# Editing a nanobody against acylphosphatase

The nanobody covered a patch of Haloarcula marismortui acylphosphatase made up of the start of a helix and the loop leading into it, a strand running into an acidic turn, and the chain's tail, which ends in a tryptophan.

Target sequence: MAHTRAHVFVSGRVQGVYYRATTRERAQDQGVNGWVRNLDDGRVEAVFEGPDADVEAMVEFCHEGSERANVTDVEVEYEDPEGVDGFEVRW

Starting nanobody: QLQLVESGGGLVQAGGSLRLSCTASGSYTEIGWFRQGPGKEREFVAYIDVNEGIPYYADSVKGRFTISRDNAKNTLYLQMNSLKSEDTAVYYCAAKVWVGGGQTTVWGKGTRVTVSS

This is the structural model for those sequences.
């Protein structure tokens, strides 16, 4: 199975609305590795690494986000996998 | 300008407990704890977003450490239980503050925790 890494930037009302916590829960449920953090410019940055289908599901999730979020844009770049283990919230 | 003052560090035996405090002089959007062990890079421990109010933990401390806030005292706590030698580090309080068009991070001076076996 192909192993994919997606590097994602999410814009909108996405900080202080449980976006990071919801992303972690979803990634853990799907067995996707990576991390998520708030950027100083107001965006959320995330990395998803795993099987292609699971990573694609996480990218689709990013367009919705948490219940309180209001996502206006999602930028996705695909990168070579780095072997990240687990999924964490970073600062 | 926001100031952060940590206290509560010290020497403790493995398996023991310690509570760190960080008193803030003003408002912030996020506040948390970081640590730097000998020969290691600074790593995230736990933090709270003011608007969310729920804590986030690094996997290495989940279930052993508890972060909490006393809003009346503007003080952040880190309760550390079941301490291990790998928890030995300087622990830093850090907060994000909004400064005209962006956020910036304010760091405390740190408090040393040593876990002996």
């Amino acid at each position: 199975m192909a192993h994919t890494r997606a590097h994602v930037f999410v814009s909108g009302r996405v900080q202080g609305v449980y976006y990071r916590a919801t992303t972690r829960e979803r990634a853990q449920d799907q067995g996707v590795n990576g991390w998520v953090r708030n950027l100083d410019d107001g965006r959320v940055e995330a990395v998803f690494e795993g099987p292609d289908a699971d990573v694609e599901a996480m990218v689709e999730f990013c367009h919705e986000g948490s219940e309180r979020a209001n996502v206006t844009d999602v930028e996705v770049e695909y990168e070579d996998p780095e072997g990240v283990d687990g999924f964490e919230v970073r600062w | 300008q926001l100031q952060l003052v940590e206290s509560g560090g010290g020497l403790v035996q493995a398996g023991g407990s310690l509570r760190l405090s960080c008193t803030a002089s003003g408002s912030y959007t996020e506040i948390g704890w970081f640590r730097q062990g000998p020969g290691k890079e600074r790593e995230f421990v736990a933090y709270i977003d003011v608007n969310e109010g729920i804590p986030y933990y690094a996997d290495s401390v989940k279930g052993r450490f508890t972060i909490s806030r006393d809003n009346a005292k503007n003080t952040l706590y880190l309760q550390m239980n079941s301490l291990k030698s790998e928890d030995t580090a300087v622990y830093y309080c850090a907060a994000k503050v909004w400064v005209g068009g962006g956020q910036t991070t304010v760091w405390g001076k740190g408090t040393r925790v040593t876990v002996s076996s």

Every structure and binding effect described here was computed rather than measured. Residues are numbered sequentially along each chain, not by an antibody scheme. Each trial was compared with the parent sequence, meaning the best design up to that point.

1. Once Q103H was introduced, the binder was predicted to be neither tighter nor weaker. Binder Gln103 had rested against target Asp40, and histidine did the same while gaining a backbone-to-backbone hydrogen bond there. Such bonds need no particular side chain, and the edit was not kept.

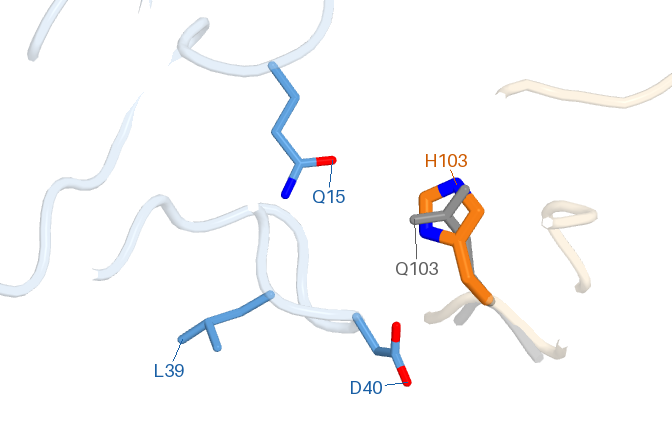
Q103H near target Gln15, Leu39 and Asp40, with the old side chain gray, the new one orange and target residues blue. Each close-up shows one of several predicted models, with close polar atoms joined by dashes; the text counts only contacts that most of the models share.

2. Set against the parent sequence, the E30D/G32I variant had far inferior predicted binding. Binder Glu30 had formed a salt bridge with target Arg20 and a hydrogen bond with target Asn38, while binder Gly32 had no steady contact. The variant could not be placed reliably, so aspartate's shorter reach and isoleucine's bulk were only possible explanations.

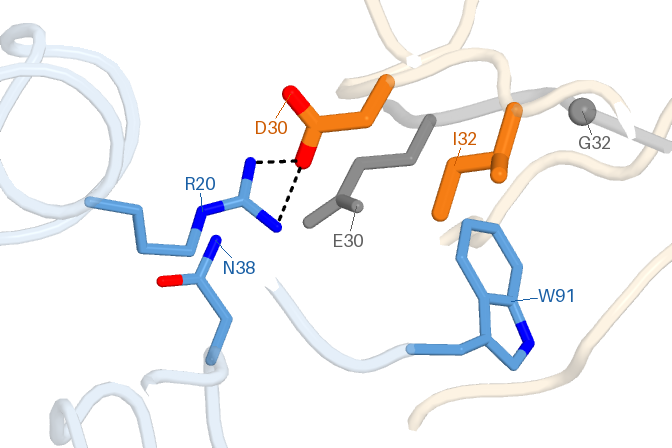
E30D/G32I with target Arg20, Asn38 and Trp91.

3. As for N51S/A94Q, the modelled binder ended up binding far worse. Its Asn51 had touched target Gly16, and its Ala94 had touched target Trp91. No dependable pose emerged. A long, polar glutamine may have crowded the tryptophan, but either edit could have been responsible.

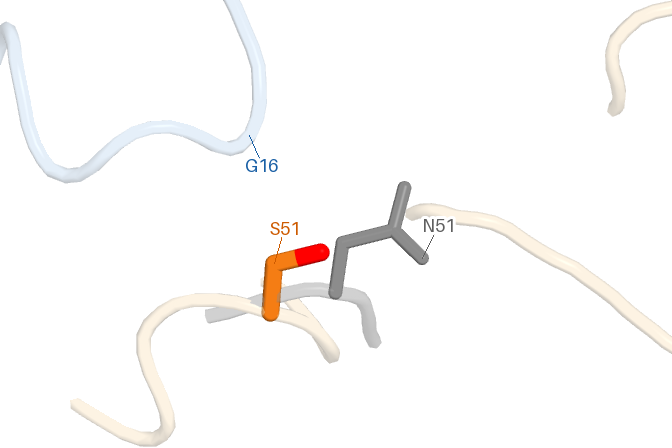
N51S beside target Gly16.

4. Swapped into the parent sequence, E52D/G102L impaired predicted binding and left the pose uncertain. Binder Glu52 had hydrogen-bonded to the target backbone at Val17 and Tyr18 and paired with target Arg20, whereas binder Gly102 only grazed target Asp40. Shortening the well-connected glutamate seemed the likelier cause.

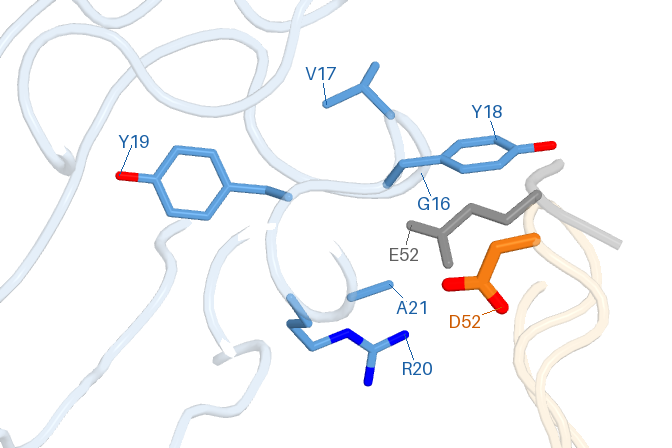
E52D with target Gly16 through Ala21.

5. N51D/E52R in the binder was expected to lower affinity sharply. There was no trustworthy pose to inspect, but the edits put a charge beside target Gly16 and turned the acidic partner of target Arg20 into another arginine, making repulsion plausible.

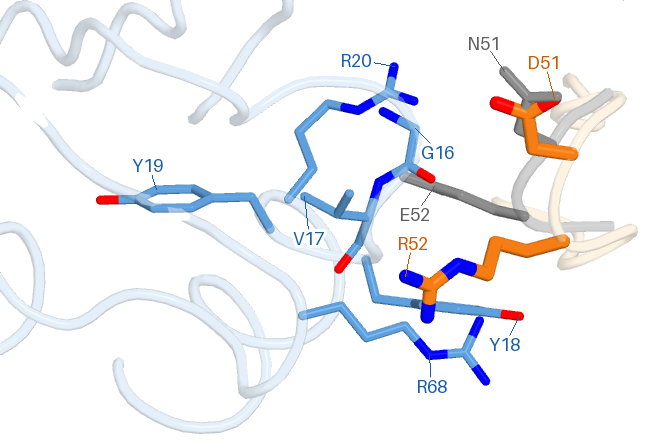
N51D/E52R laid onto the parent's pose, with target Gly16 through Arg20 and Arg68.

6. With G101S/G102R introduced, the nanobody became a tighter binder in the prediction, and both edits were carried forward. Of the two binder glycines, only Gly102 had brushed target Asp40. Both replacements lightly touched target Asp40 and Asp41, while binder Ala94 lost contact with target Trp91. Contacts this faint explained little, though arginine's attraction to the acidic turn or a less flexible loop may have helped.

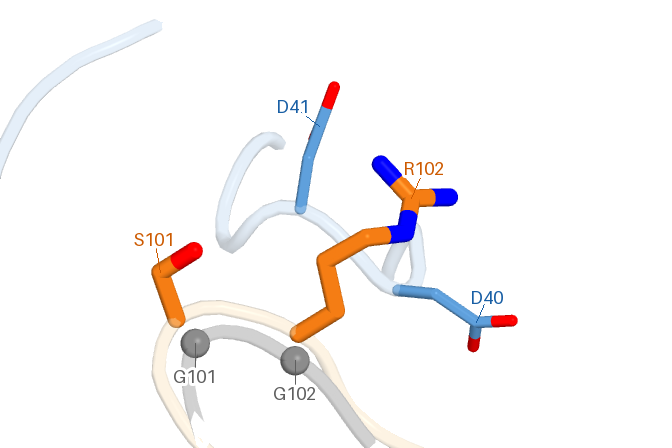
G101S/G102R beside target Asp40 and Asp41.

7. The E52D variant was compared with the new parent sequence, and its computed binding was inferior. Aspartate still leaned on target Tyr18 but lost glutamate's backbone hydrogen bonds and its salt bridge to target Arg20. New contacts between binder Tyr47 and target Arg90 did not compensate. With charge unchanged, reach appeared to matter.

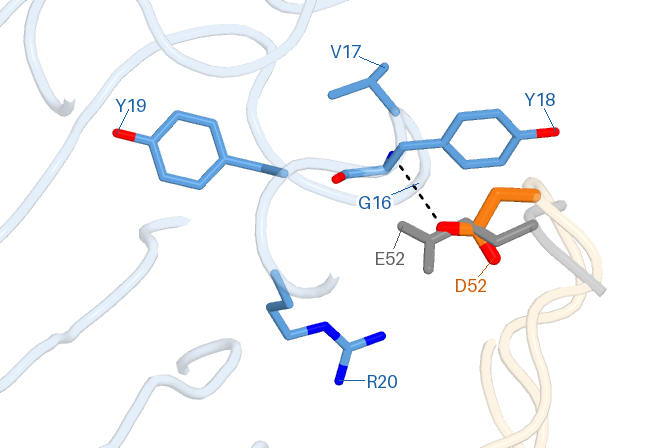
E52D with target Gly16 through Arg20.

8. With Y47V, the binder was predicted to bind better, and this became the parent sequence. Binder Tyr47 had touched target Arg20, Val89 and Trp91, hydrogen-bonding to the arginine. Valine kept only the tryptophan contact. Elsewhere, binder Phe44 reached target Trp91 and binder Tyr56 reached target Arg20, although binder Asp49 lost its salt bridge. Removing tyrosine may have let its neighbours settle more comfortably.

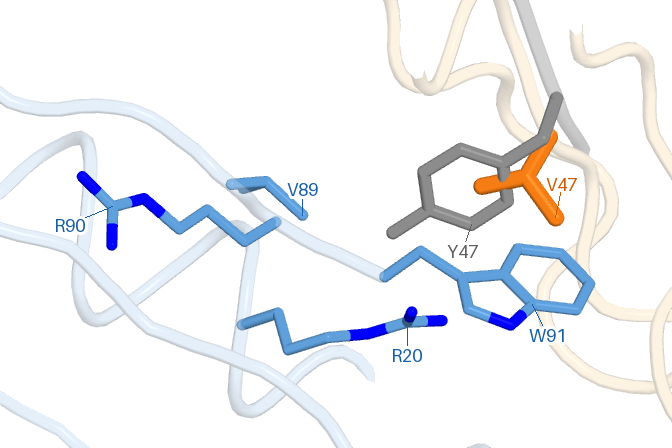
Y47V with target Arg20, Val89, Arg90 and Trp91.

9. Placed in the parent sequence, E30Y/T104I weakened modelled binding. Tyrosine lay against target Asn38 and Trp91 but could not replace glutamate's salt bridge to target Arg20. Binder position 104 had no consistent target contact before or after, which pointed to the lost charge.

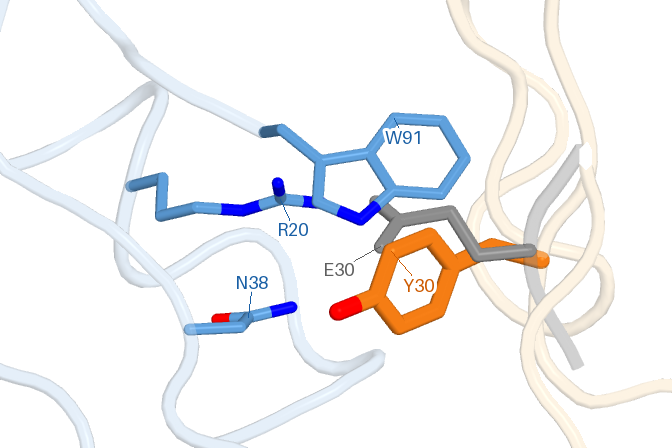
E30Y with target Arg20, Asn38 and Trp91.

10. E30Y alone was expected to lower affinity. Binder Tyr30 kept the contact with target Trp91, and the bridge to target Arg20 again vanished. This edit was therefore harmful without T104I, presumably because a neutral ring is a poor substitute for an acid facing arginine.

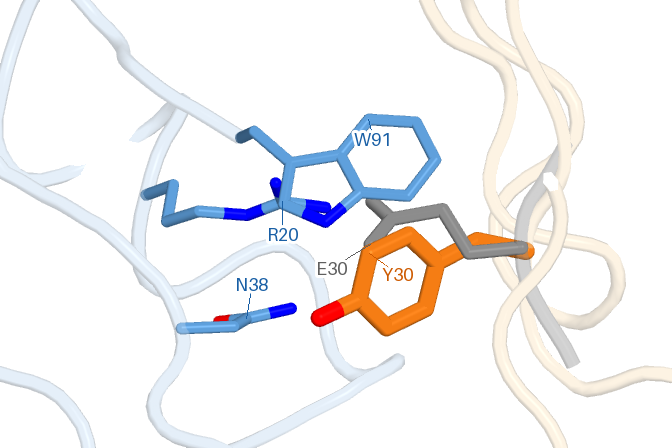
E30Y near target Arg20, Asn38 and Trp91.

11. Once N51S/K96L was introduced, the binder was predicted to be far weaker, with no reliable pose. Binder Lys96 had paired with target Asp40 and lain against target Trp91. Leucine could supply a hydrocarbon surface but no charge. That may have been costly, although the accompanying edit beside target Gly16 clouded the cause.

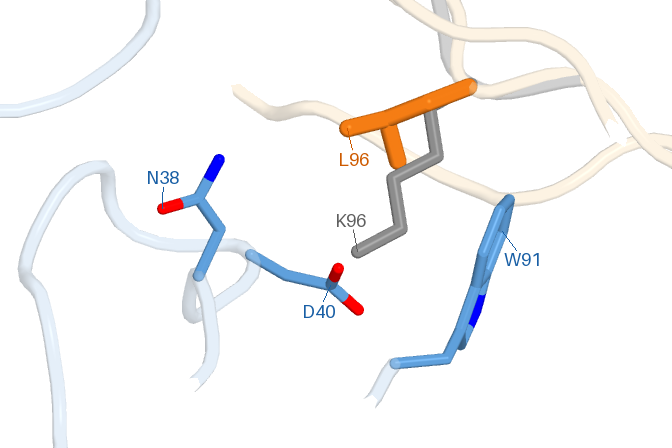
K96L laid onto the parent's pose, with target Asn38, Asp40 and Trp91.

12. Set against the parent sequence, V47L/K96R showed superior predicted binding, and both edits were kept. Like their predecessors, both residues touched target Trp91, and binder Arg96 retained the bridge to target Asp40. Binder Asp49 regained its bridge to target Arg20, and binder Thr105 added a hydrogen bond to target Trp91. Slightly larger side chains of similar chemistry may have improved the fit, but neither edit was tested alone.

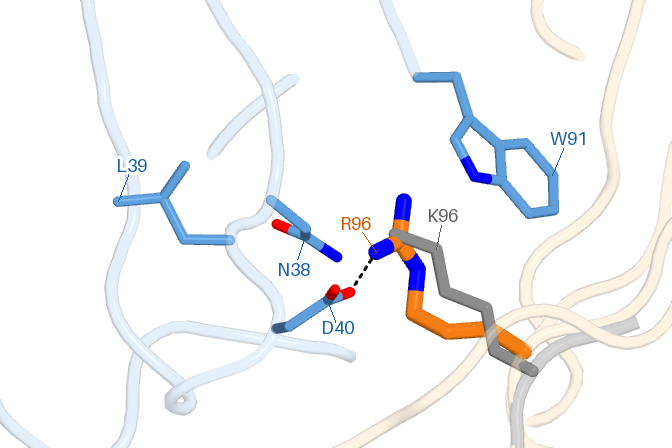
K96R with target Asn38, Leu39, Asp40 and Trp91.

13. As for E30P/N51S, computed binding ended up far worse, and the pose was unresolved. Proline removed the acid that had met target Arg20 and Trp91 and may also have distorted the binder's backbone. Serine's effect beside target Gly16 again could not be separated out.

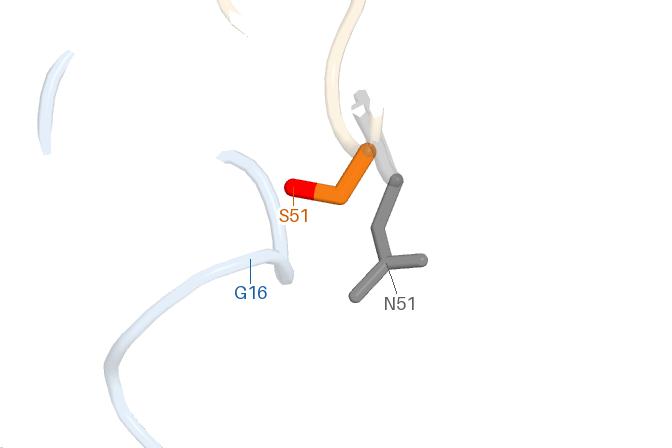
N51S near target Gly16.

14. Swapped into the parent sequence, E52V/R102Y reduced predicted binding. Valine still touched target Gly16 and Tyr18 but lost glutamate's hydrogen bonds and salt bridge. Tyrosine pressed more closely on target Asp40 and Asp41 than arginine had, and binder Tyr56 gained a hydrogen bond to the backbone of target Ala21. These gains apparently could not offset removing two charges.

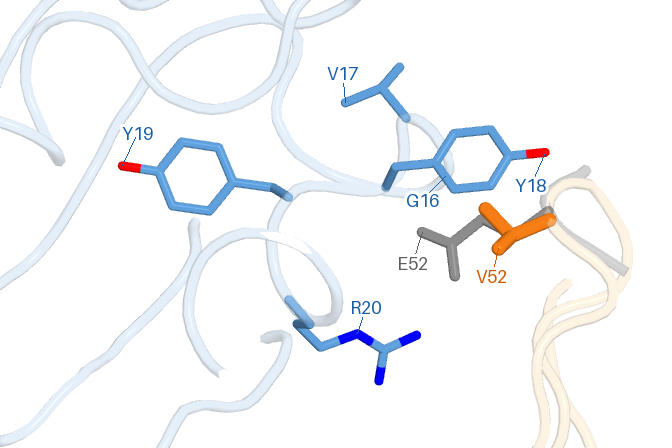
E52V with target Gly16 through Arg20.

15. L47F was expected to leave affinity about the same, so leucine stayed. Phenylalanine kept the contact with target Trp91 and added target Arg90, while binder Tyr56, Ala94 and Thr105 each lost an interaction. Since a ring was tolerated here, size alone probably did not explain the earlier benefit of replacing tyrosine.

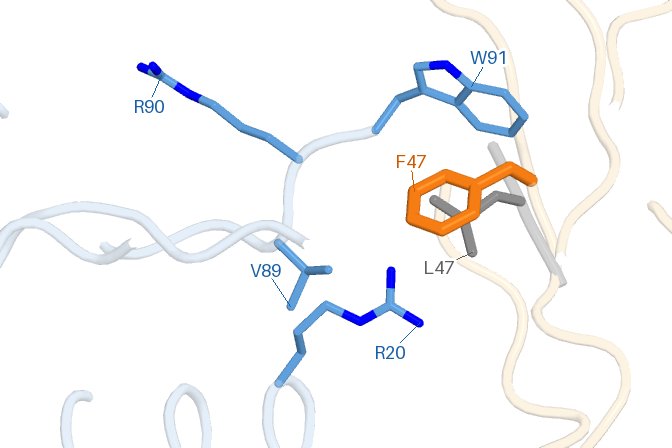
L47F with target Arg20, Val89, Arg90 and Trp91.

16. Once I31L/Y56N was introduced, the modelled binder became weaker. Its position 31 only skimmed target Trp91 either way. Binder Tyr56 had spanned target Arg20, Ala21, Arg24 and Val89, whereas asparagine just touched Val89 and hydrogen-bonded to Arg24. Binder Glu52 also lost its salt bridge. Losing the broad ring seemed the likelier cause.

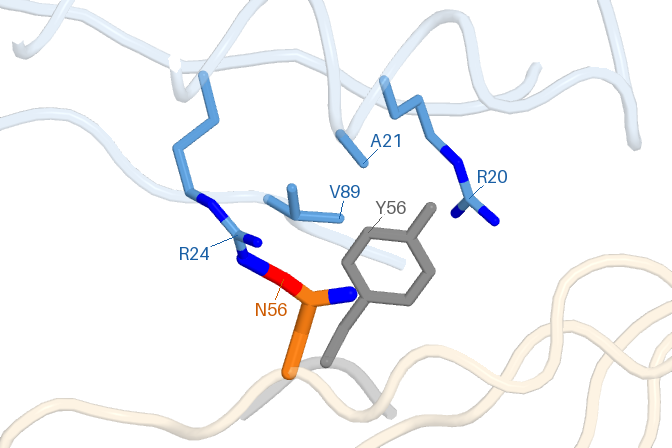
Y56N with target Arg20, Ala21, Arg24 and Val89.

17. Compared with the parent sequence, E30H/Q103T had far inferior computed binding and no convincing pose. Histidine removed an acidic partner of target Arg20. Binder Gln103 had by then been hydrogen-bonding to target Gln15 and the target backbone at Leu39 and Asp40, a network that the shorter, branched threonine may have disrupted.

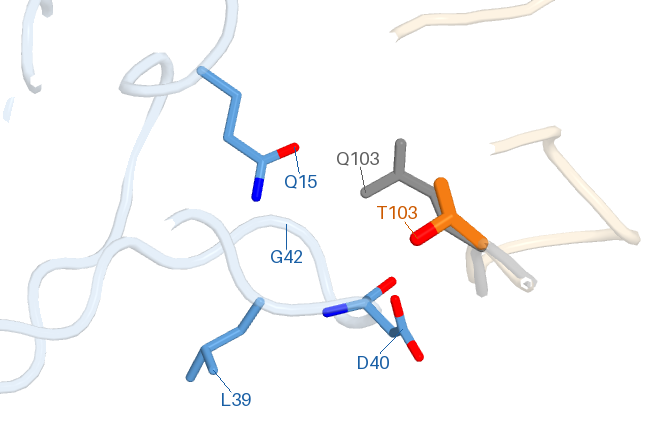
Q103T laid onto the parent's pose, with target Gln15, Leu39, Asp40 and Gly42.

18. With A94P/T105V, the binder was predicted to bind far worse. Both positions still touched target Trp91, but valine lacked threonine's hydroxyl, and the hydrogen bond there disappeared. Binder Gln103 also lost its bond to target Leu39. Those losses, backbone strain from proline, or both may have explained the drop.

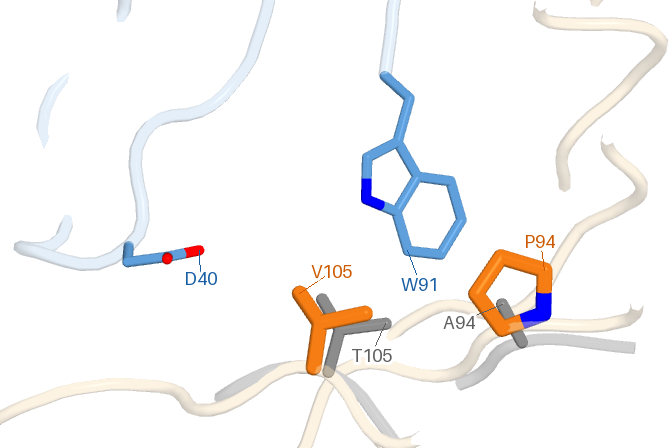
A94P/T105V with target Asp40 and Trp91.

The best design came from trial 12 and carried Y47L/K96R/G101S/G102R relative to the start. It was predicted to bind far better than the starting nanobody, with a confidently modelled interface.

Final nanobody: QLQLVESGGGLVQAGGSLRLSCTASGSYTEIGWFRQGPGKEREFVALIDVNEGIPYYADSVKGRFTISRDNAKNTLYLQMNSLKSEDTAVYYCAARVWVGSRQTTVWGKGTRVTVSS

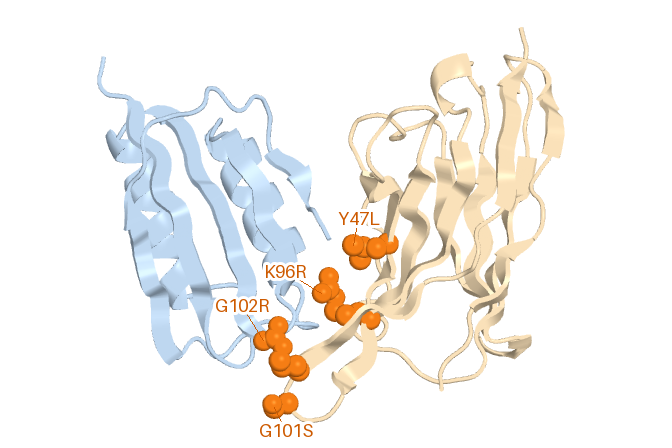
The final complex, with the target pale blue, the binder pale orange and side chains that differ from the start as orange spheres.

For this target, the predictions favored acids at binder positions 30, 49 and 52 around target Arg20, with the full length of glutamate at 52 to reach the neighbouring backbone. They favored a long, positive side chain at binder position 96, spanning target Asp40 and Trp91, and the binder pair Ser101 and Arg102 near the acidic turn. Binder Gln103 also held that turn, though histidine was tolerated in the starting design.

Target Trp91 was best surrounded by binder Phe34, Ala94, a hydrogen-bonding Thr105 and a nonpolar residue at 47, either leucine or phenylalanine. Binder Tyr56 supplied a broad ring across the target helix. The predictions argued against shortening binder Glu52 or replacing binder Glu30 with tyrosine. Changing binder Asn51, Tyr56, Ala94 or Thr105, or removing the charge at 96, also looked risky, although that evidence came only from paired edits.